# Interface chemistry of a nanobody designed against a Sinomonas protein

The target was a helicase-associated domain-containing protein from Sinomonas.

Target sequence: MDEVMRQRMAREITGLPEPKQPEDQFARILHALADFHERHDRVPEWNAEEASESWLGAWLEAQRAAERSGTLPESRSRMIEEILGAHWA

Starting nanobody, numbered sequentially: QVQLQESGGGLVQPGGSLTLSCAASGYTEDTVAEGWFRQAPGKENEGVAAIIWDDGATTYADSVKGRFTISRDNAKDTVYLRMNSLKPEDTAIYYCASFEISDSSARGPAYWGQGTQVTVSS

A model of the two together, with the target as the first chain:
């Protein structure tokens, strides 16, 4: 049973609000980043030839910009740090 | 299936402005980002600007920072690239792109428009 289904079942039993869709998207992209990093031992590059790498690179650059400006939530910053290390931004 | 159609390209003088539009259809819950890429004759494809759906975060290539602005109108499913202070080196075919991530895949497909030509020439 996937996490989305489990959360829906718990919501039906408890009446708690469903998690926001953006948090699900962040987790999915973070999984793709972790997979890339484990396979390549580097970060994805925005101007890569392969489109999926280019997109992950653009996403990472947007997260770096948010971290430097102080607008990236601490929880998201820690999740990226767990994958890429303390100096990821 | 996501379908993307660019418009707004054309011929403009150096220092001029253009706004590109990308009309989209077929977005799903898995769509996570949109962006603009460009390819000049004899050059590699390069990313220009991207916008992330969940928080609206943006990023830009160094060569366009301060001159280009990406934005999204959610009500119209349209992404814009406002280009100011255009230079001859901005001459390229500009492509709109979108990306999906699904629960069953760590990597999602990318979708591309057909491109629109921007020519900056005196």
């Amino acid at each position: 049973m996937d996490e989305v289904m489990r959360q829906r079942m718990a919501r039906e039993i408890t009446g708690l609000p469903e998690p926001k869709q953006p948090e699900d998207q962040f987790a999915r992209i973070l999984h793709a980043l972790a997979d890339f990093h484990e396979r390549h031992d580097r970060v994805p590059e925005w101007n890569a030839e392969e489109a999926s790498e280019s997109w992950l690179g653009a996403w990472l650059e947007a997260q770096r910009a948010a971290e430097r400006s102080g607008t990236l939530p601490e929880s998201r910053s820690r999740m990226i740090e767990e994958i890429l290390g303390a100096h990821w931004a | 299936q996501v379908q993307l159609q660019e418009s707004g390209g054309g011929l403009v003088q150096p220092g001029g402005s253009l706004t590109l539009s990308c009309a989209a259809s077929g977005y799903t819950e898995d769509t996570v980002a949109e962006g603009w890429f460009r390819q000049a004759p004899g050059k590699e494809n390069e990313g220009v600007a991207a916008i992330i759906w969940d928080d609206g975060a943006t990023t830009y290539a160094d060569s366009v920072k301060g001159r280009f602005t990406i934005s999204r109108d959610n009500a119209k499913d349209t992404v814009y690239l406002r280009m100011n202070s255009l230079k001859p080196e901005d001459t390229a075919i500009y492509y709109c792109a979108s990306f999906e991530i699904s629960d069953s895949s760590a990597r999602g497909p990318a979708y591309w428009g057909q491109g629109t030509q921007v020519t900056v020439s005196s």

All structures and binding outcomes were predicted computationally, and none was confirmed by measurement.

## Contacts with target W55

According to the structural model, F99I in CDR3 decreased binding relative to the parent (the best design so far, here the starting nanobody). Isoleucine still lay against target W55, as phenylalanine had, but binder E29 lost its backbone hydrogen bond to target Q25, and binder F37 lost contact with target W46 and S54. A new backbone hydrogen bond between binder Y60 and target W46 apparently did not compensate.

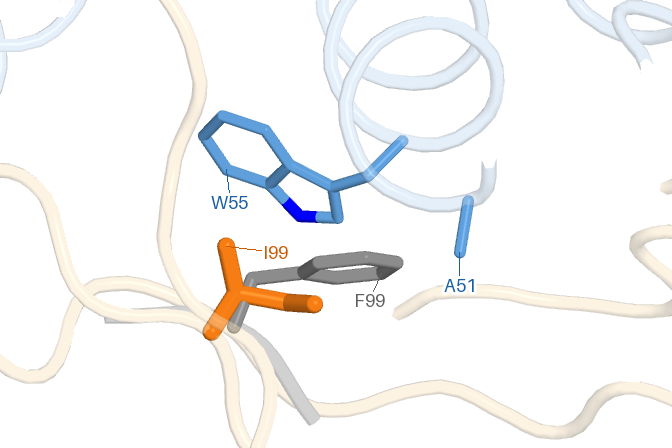
F99I beside target A51 and W55, with the old side chain in gray, the new one in orange and target residues in blue. In every panel, a dashed line is a polar contact in that particular model; the description keeps to bonds found in a majority of the models.

When F99L was examined, the prediction was reduced binding. No reliable pose emerged for the complex. Since both aliphatic replacements fell short, the flat ring of F99 probably suited the indole of target W55 in a way that hydrophobicity alone could not.

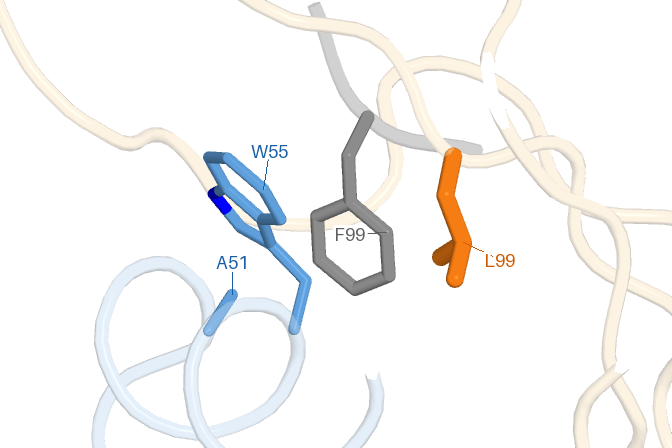
F99L with target A51 and W55.

For binding to the target, V32F in CDR1 was predicted to be harmful. Valine had nestled against target Q25, I29 and W55, whereas the variant could not be placed with confidence. The site may have lacked room for a phenyl ring.

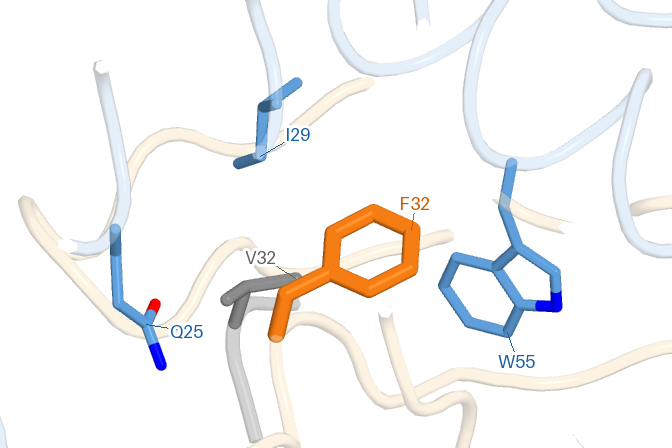
V32F among target Q25, I29 and W55.

## CDR2 and its neighboring loops

Predicted binding by the T59F variant trailed that of the parent by a wide margin. This CDR2 threonine had fitted between target W46 and the helical residues A58, E61 and A62. With phenylalanine there was no dependable pose, suggesting that a large side chain disrupted a close fit.

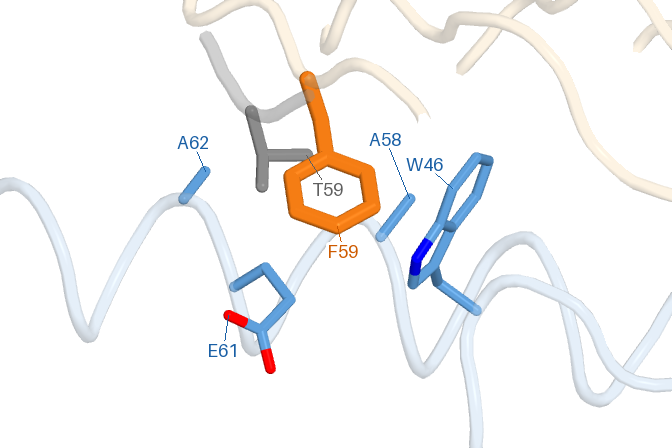
T59F with target W46, A58, E61 and A62.

For the variant combining A57F and T59I in CDR2 with I101T in CDR3, binding was expected to be far weaker than the parent's. Binder A57 had only grazed target A62, near the T59 site, while binder I101 had rested on target R28 and W55. Added bulk in CDR2 or lost hydrophobic surface in CDR3 could have been responsible, but the pose was uncertain and the effects were inseparable.

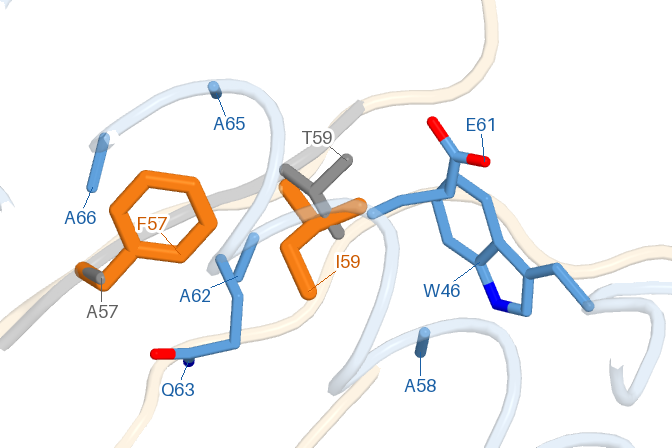
T59I and A57F, laid onto the parent's pose, near target W46, A58, E61, A62 and A65.

Incorporating V32L in CDR1 with I52T and D54E in CDR2 was predicted to reduce affinity sharply, and gave no trustworthy pose. The changes enlarged the side chain beside target W55, put a polar group where isoleucine had met target W59, and lengthened an acid that had formed a salt bridge with target R76. Any of them could have contributed.

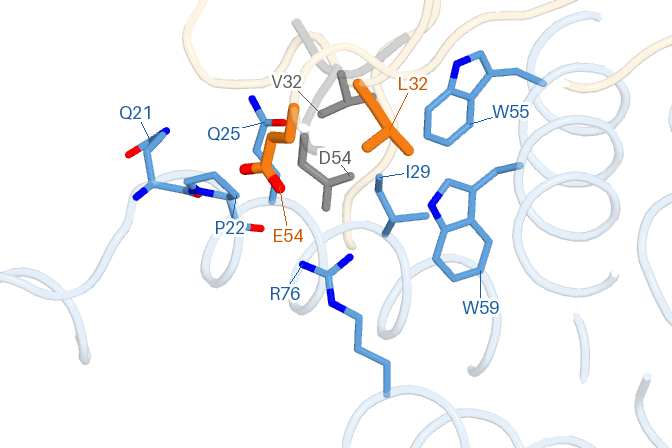
V32L and D54E, laid onto the parent's pose, with target Q25, I29, W55, W59 and R76.

In the structural model, T59K decreased binding. Lysine could in principle have paired with target E61, one of the threonine's neighbors, but no convincing pose supported this. Its length may have outweighed any charge attraction.

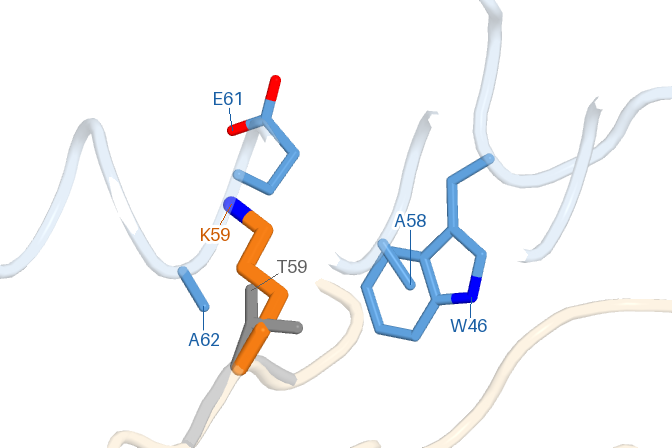
T59K, laid onto the parent's pose, with target W46, A58, E61 and A62.

When Y27Q in CDR1 was assessed, the prediction was enhanced binding, and this variant became the parent. Neither tyrosine nor glutamine touched the target consistently, so the contacts did not explain the gain.

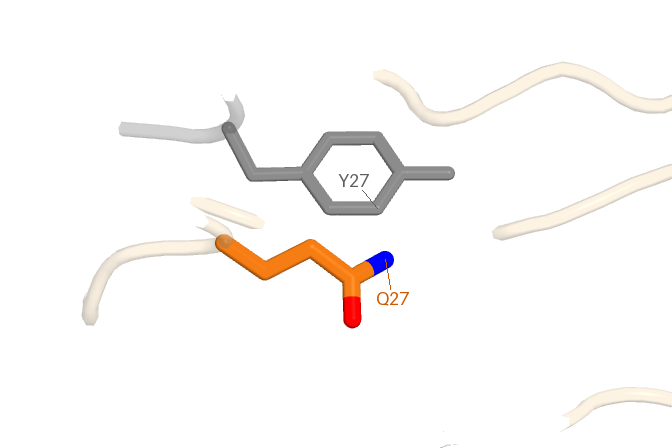
Y27Q, with no target residue near enough to be drawn.

For predicted binding, T59R was very harmful. The threonine's fit against target W46 and the adjacent helix gave way to an uncertain pose. Aromatic and basic replacements had now both fared poorly, which pointed to size as their shared liability.

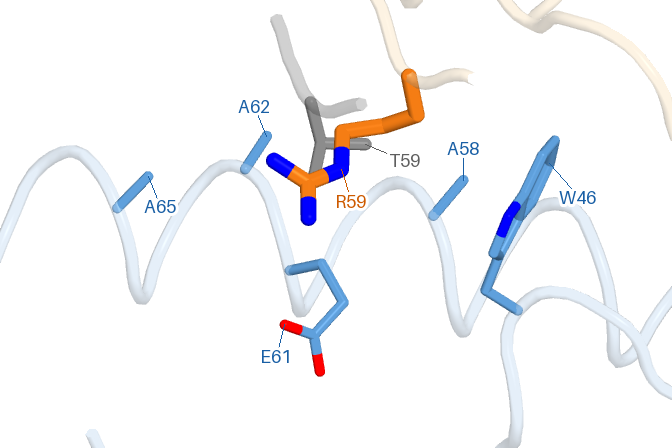
T59R with target W46, A58, E61, A62 and A65.

## The CDR3 rim and the tryptophan surface

Modelled binding by the variant carrying V32A in CDR1 with D103S and R107K in CDR3 surpassed that of the parent, and all three changes were carried forward. Binder A32 kept valine's contact with target W55 but gave up Q25 and I29. Binder S103 brushed target R28, whereas aspartate had lacked a consistent partner. Binder R107 had leaned on target S52 and lain close to the like-charged target R39; lysine only skimmed S52 and may have eased that repulsion. Elsewhere, binder I52 gained contact with target A62, while binder F37 and A106 parted from target S54 and A32, respectively. This variant alone could not apportion the credit.

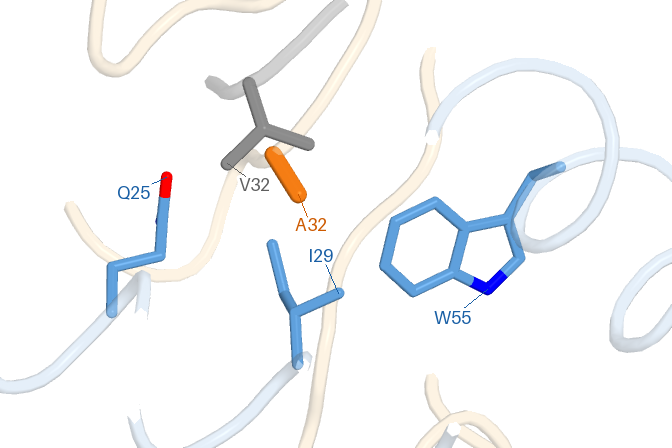
V32A with target Q25, I29 and W55.

For the S105L variant, binding was expected to be much weaker than the new parent's. This CDR3 serine had sat against target A32, on a helix. The variant had no well-defined pose, possibly because leucine was too large or too nonpolar for that spot.

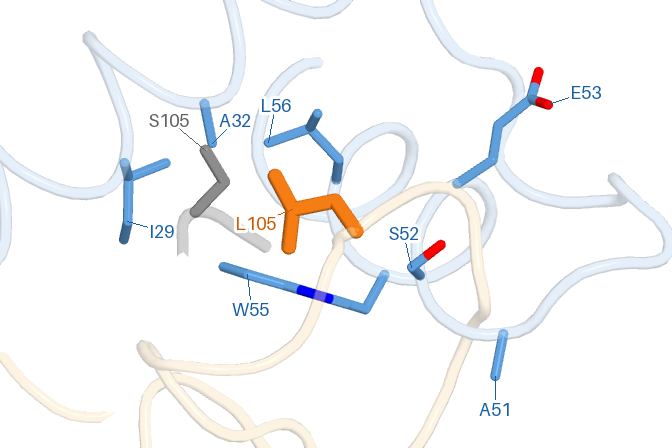
S105L, laid onto the parent's pose, near target I29, A32, S52, W55 and L56.

Incorporating T58Y and T59W in CDR2 together with S105L was predicted to reduce affinity greatly. Binder T58 had made only glancing contact with target A62 and A65, T59 had packed against target W46, E61 and A62, and S105 against target A32. Every change added bulk, and the pose became unreliable. S105L alone had already produced a large loss, so the contributions of the others remained unknown.

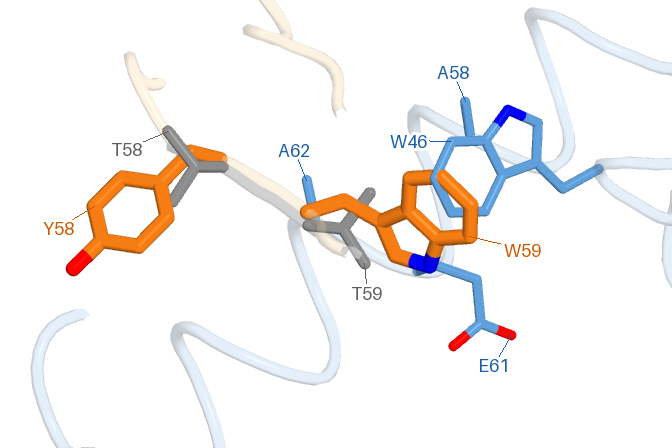
T59W and T58Y, laid onto the parent's pose, with target W46, A58, E61 and A62.

According to the model, the CDR1 reversion A32V decreased binding. Valine retained target W55 and regained target I29, so more extensive contact did not mean a better design. This comparison isolated binder position 32 and, consistent with V32F, suggested that a small side chain let the loop settle more favorably.

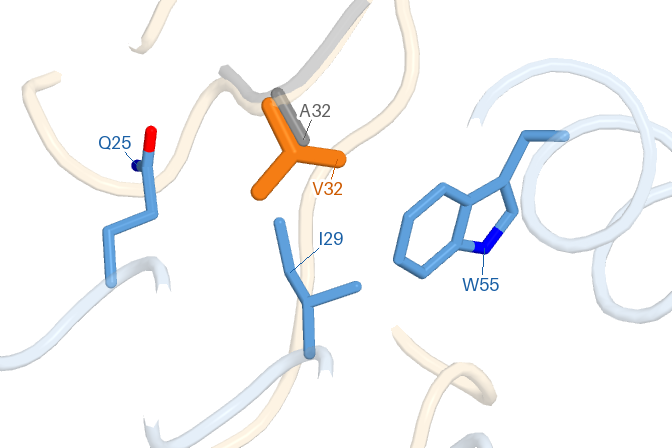
A32V with target Q25, I29 and W55.

When I52V in CDR2 was examined, the prediction was greatly reduced binding. Isoleucine had reached target W59 and A62, whereas valine, only a methylene group smaller, yielded no credible pose. The full reach of isoleucine appeared to matter at this hydrophobic patch.

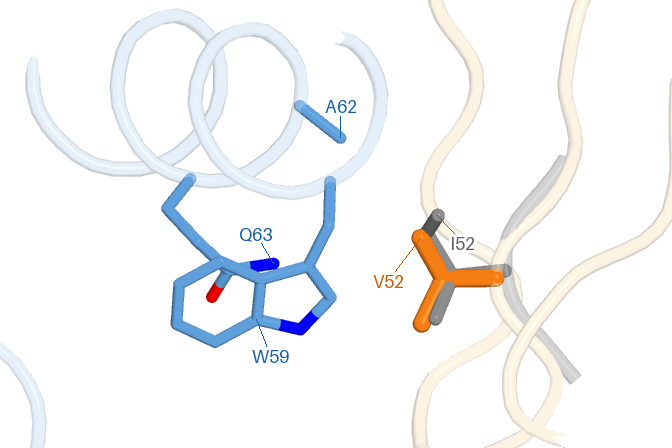
I52V with target W59, A62 and Q63.

For binding to the target, combining I52V with the CDR3 reversions S103D and K107R was computed to be very harmful. The reversions altered light contacts with target R28 and S52, and the pose was again uncertain. Shortening binder I52 could have accounted for the loss, which the original CDR3 residues did not rescue.

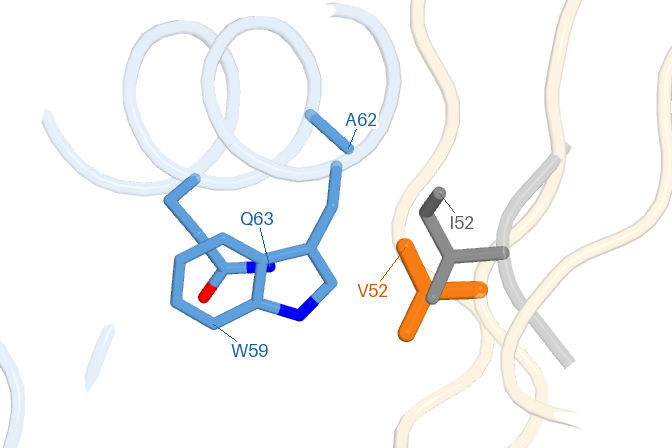
I52V in the combined variant, with target W59, A62 and Q63.

Predicted binding by the A33L variant far surpassed that of the parent, which it replaced. This CDR1 alanine had scarcely reached target W55, but leucine packed against W55, A58 and W59 along one face of a helix, probably filling a hydrophobic space left vacant before. CDR3 also engaged more closely: binder S103 gained a backbone hydrogen bond to target R28, and binder S104 and A106 met target H31 and S52, respectively.

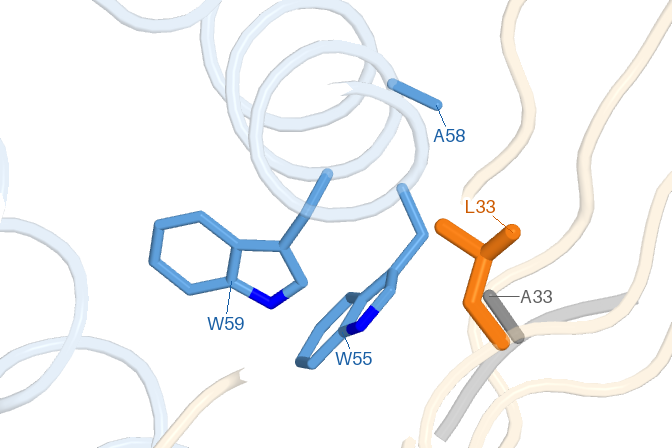
A33L with target W55, A58 and W59.

## CDR3 beside target R28

For the S102E variant, binding was expected to be on par with the parent's, and the change was not kept. Serine and glutamate both made only marginal contact with target R28, so the added charge formed no salt bridge. Binder A32 gained contact with target I29, without evident benefit.

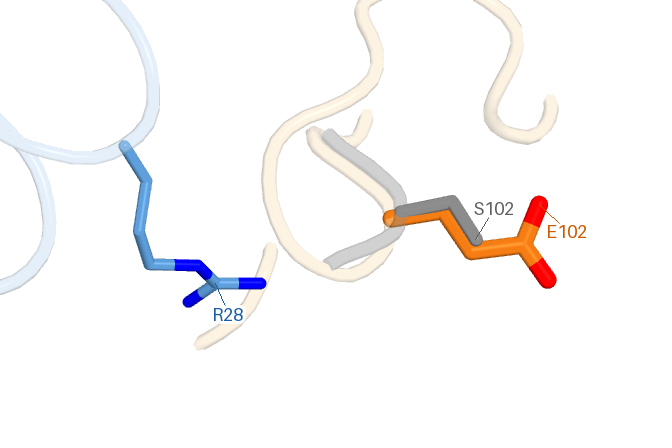
S102E beside target R28.

Incorporating S103E was predicted to leave affinity essentially unaltered, and the parent was retained. Glutamate preserved serine's backbone hydrogen bond to target R28, an interaction that presumably depended little on the side chain.

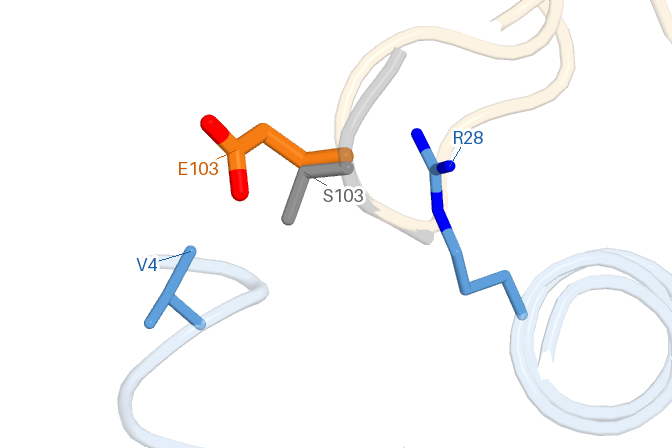
S103E with target V4 and R28.

## The interface as a whole

The best design carried Y27Q, V32A, A33L, D103S and R107K. Its interface was modelled with confidence, and its predicted binding was far better than that of the starting nanobody.

Final sequence: QVQLQESGGGLVQPGGSLTLSCAASGQTEDTALEGWFRQAPGKENEGVAAIIWDDGATTYADSVKGRFTISRDNAKDTVYLRMNSLKPEDTAIYYCASFEISSSSAKGPAYWGQGTQVTVSS

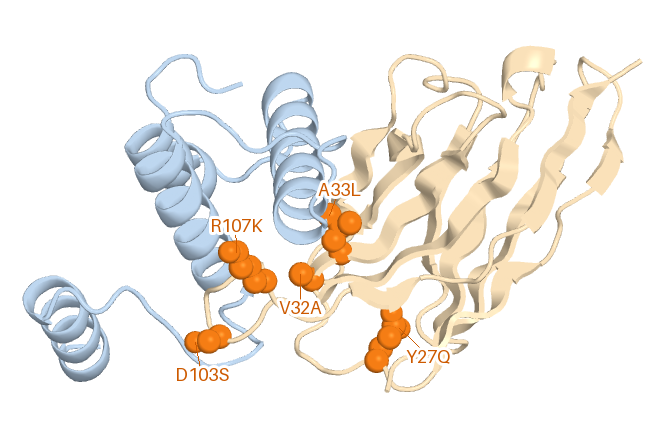
The final complex, with the target in pale blue, the binder in pale orange and side chains that differ from the start as orange spheres.

The predictions favored a binder that covered target W46, W55 and W59 with closely fitted side chains. On the binder, this meant leucine at 33, a small alanine at 32, isoleucine at 52, a compact threonine at 59 and an aromatic ring at 99. Binder F37 added packing against target W46, as did binder I101 and A106 against target W55.

Polar contacts accompanied this core. Binder D30 and D55 formed salt bridges with target R28 and R76, respectively, and backbone hydrogen bonds tied CDR1 to target Q25, the framework to target N47, and CDR3 to target R28 and W55. Binder Q27 was favored for no visible reason, while S103 and K107 were gained only in combination.

The predictions argued against large side chains at binder positions 32, 59 and 105, against shortening I52, and against aliphatic replacements for F99. Glutamate at 102 or 103 offered no advantage. Added bulk was favored only at binder position 33, where a hydrophobic side chain could span target W55 and W59.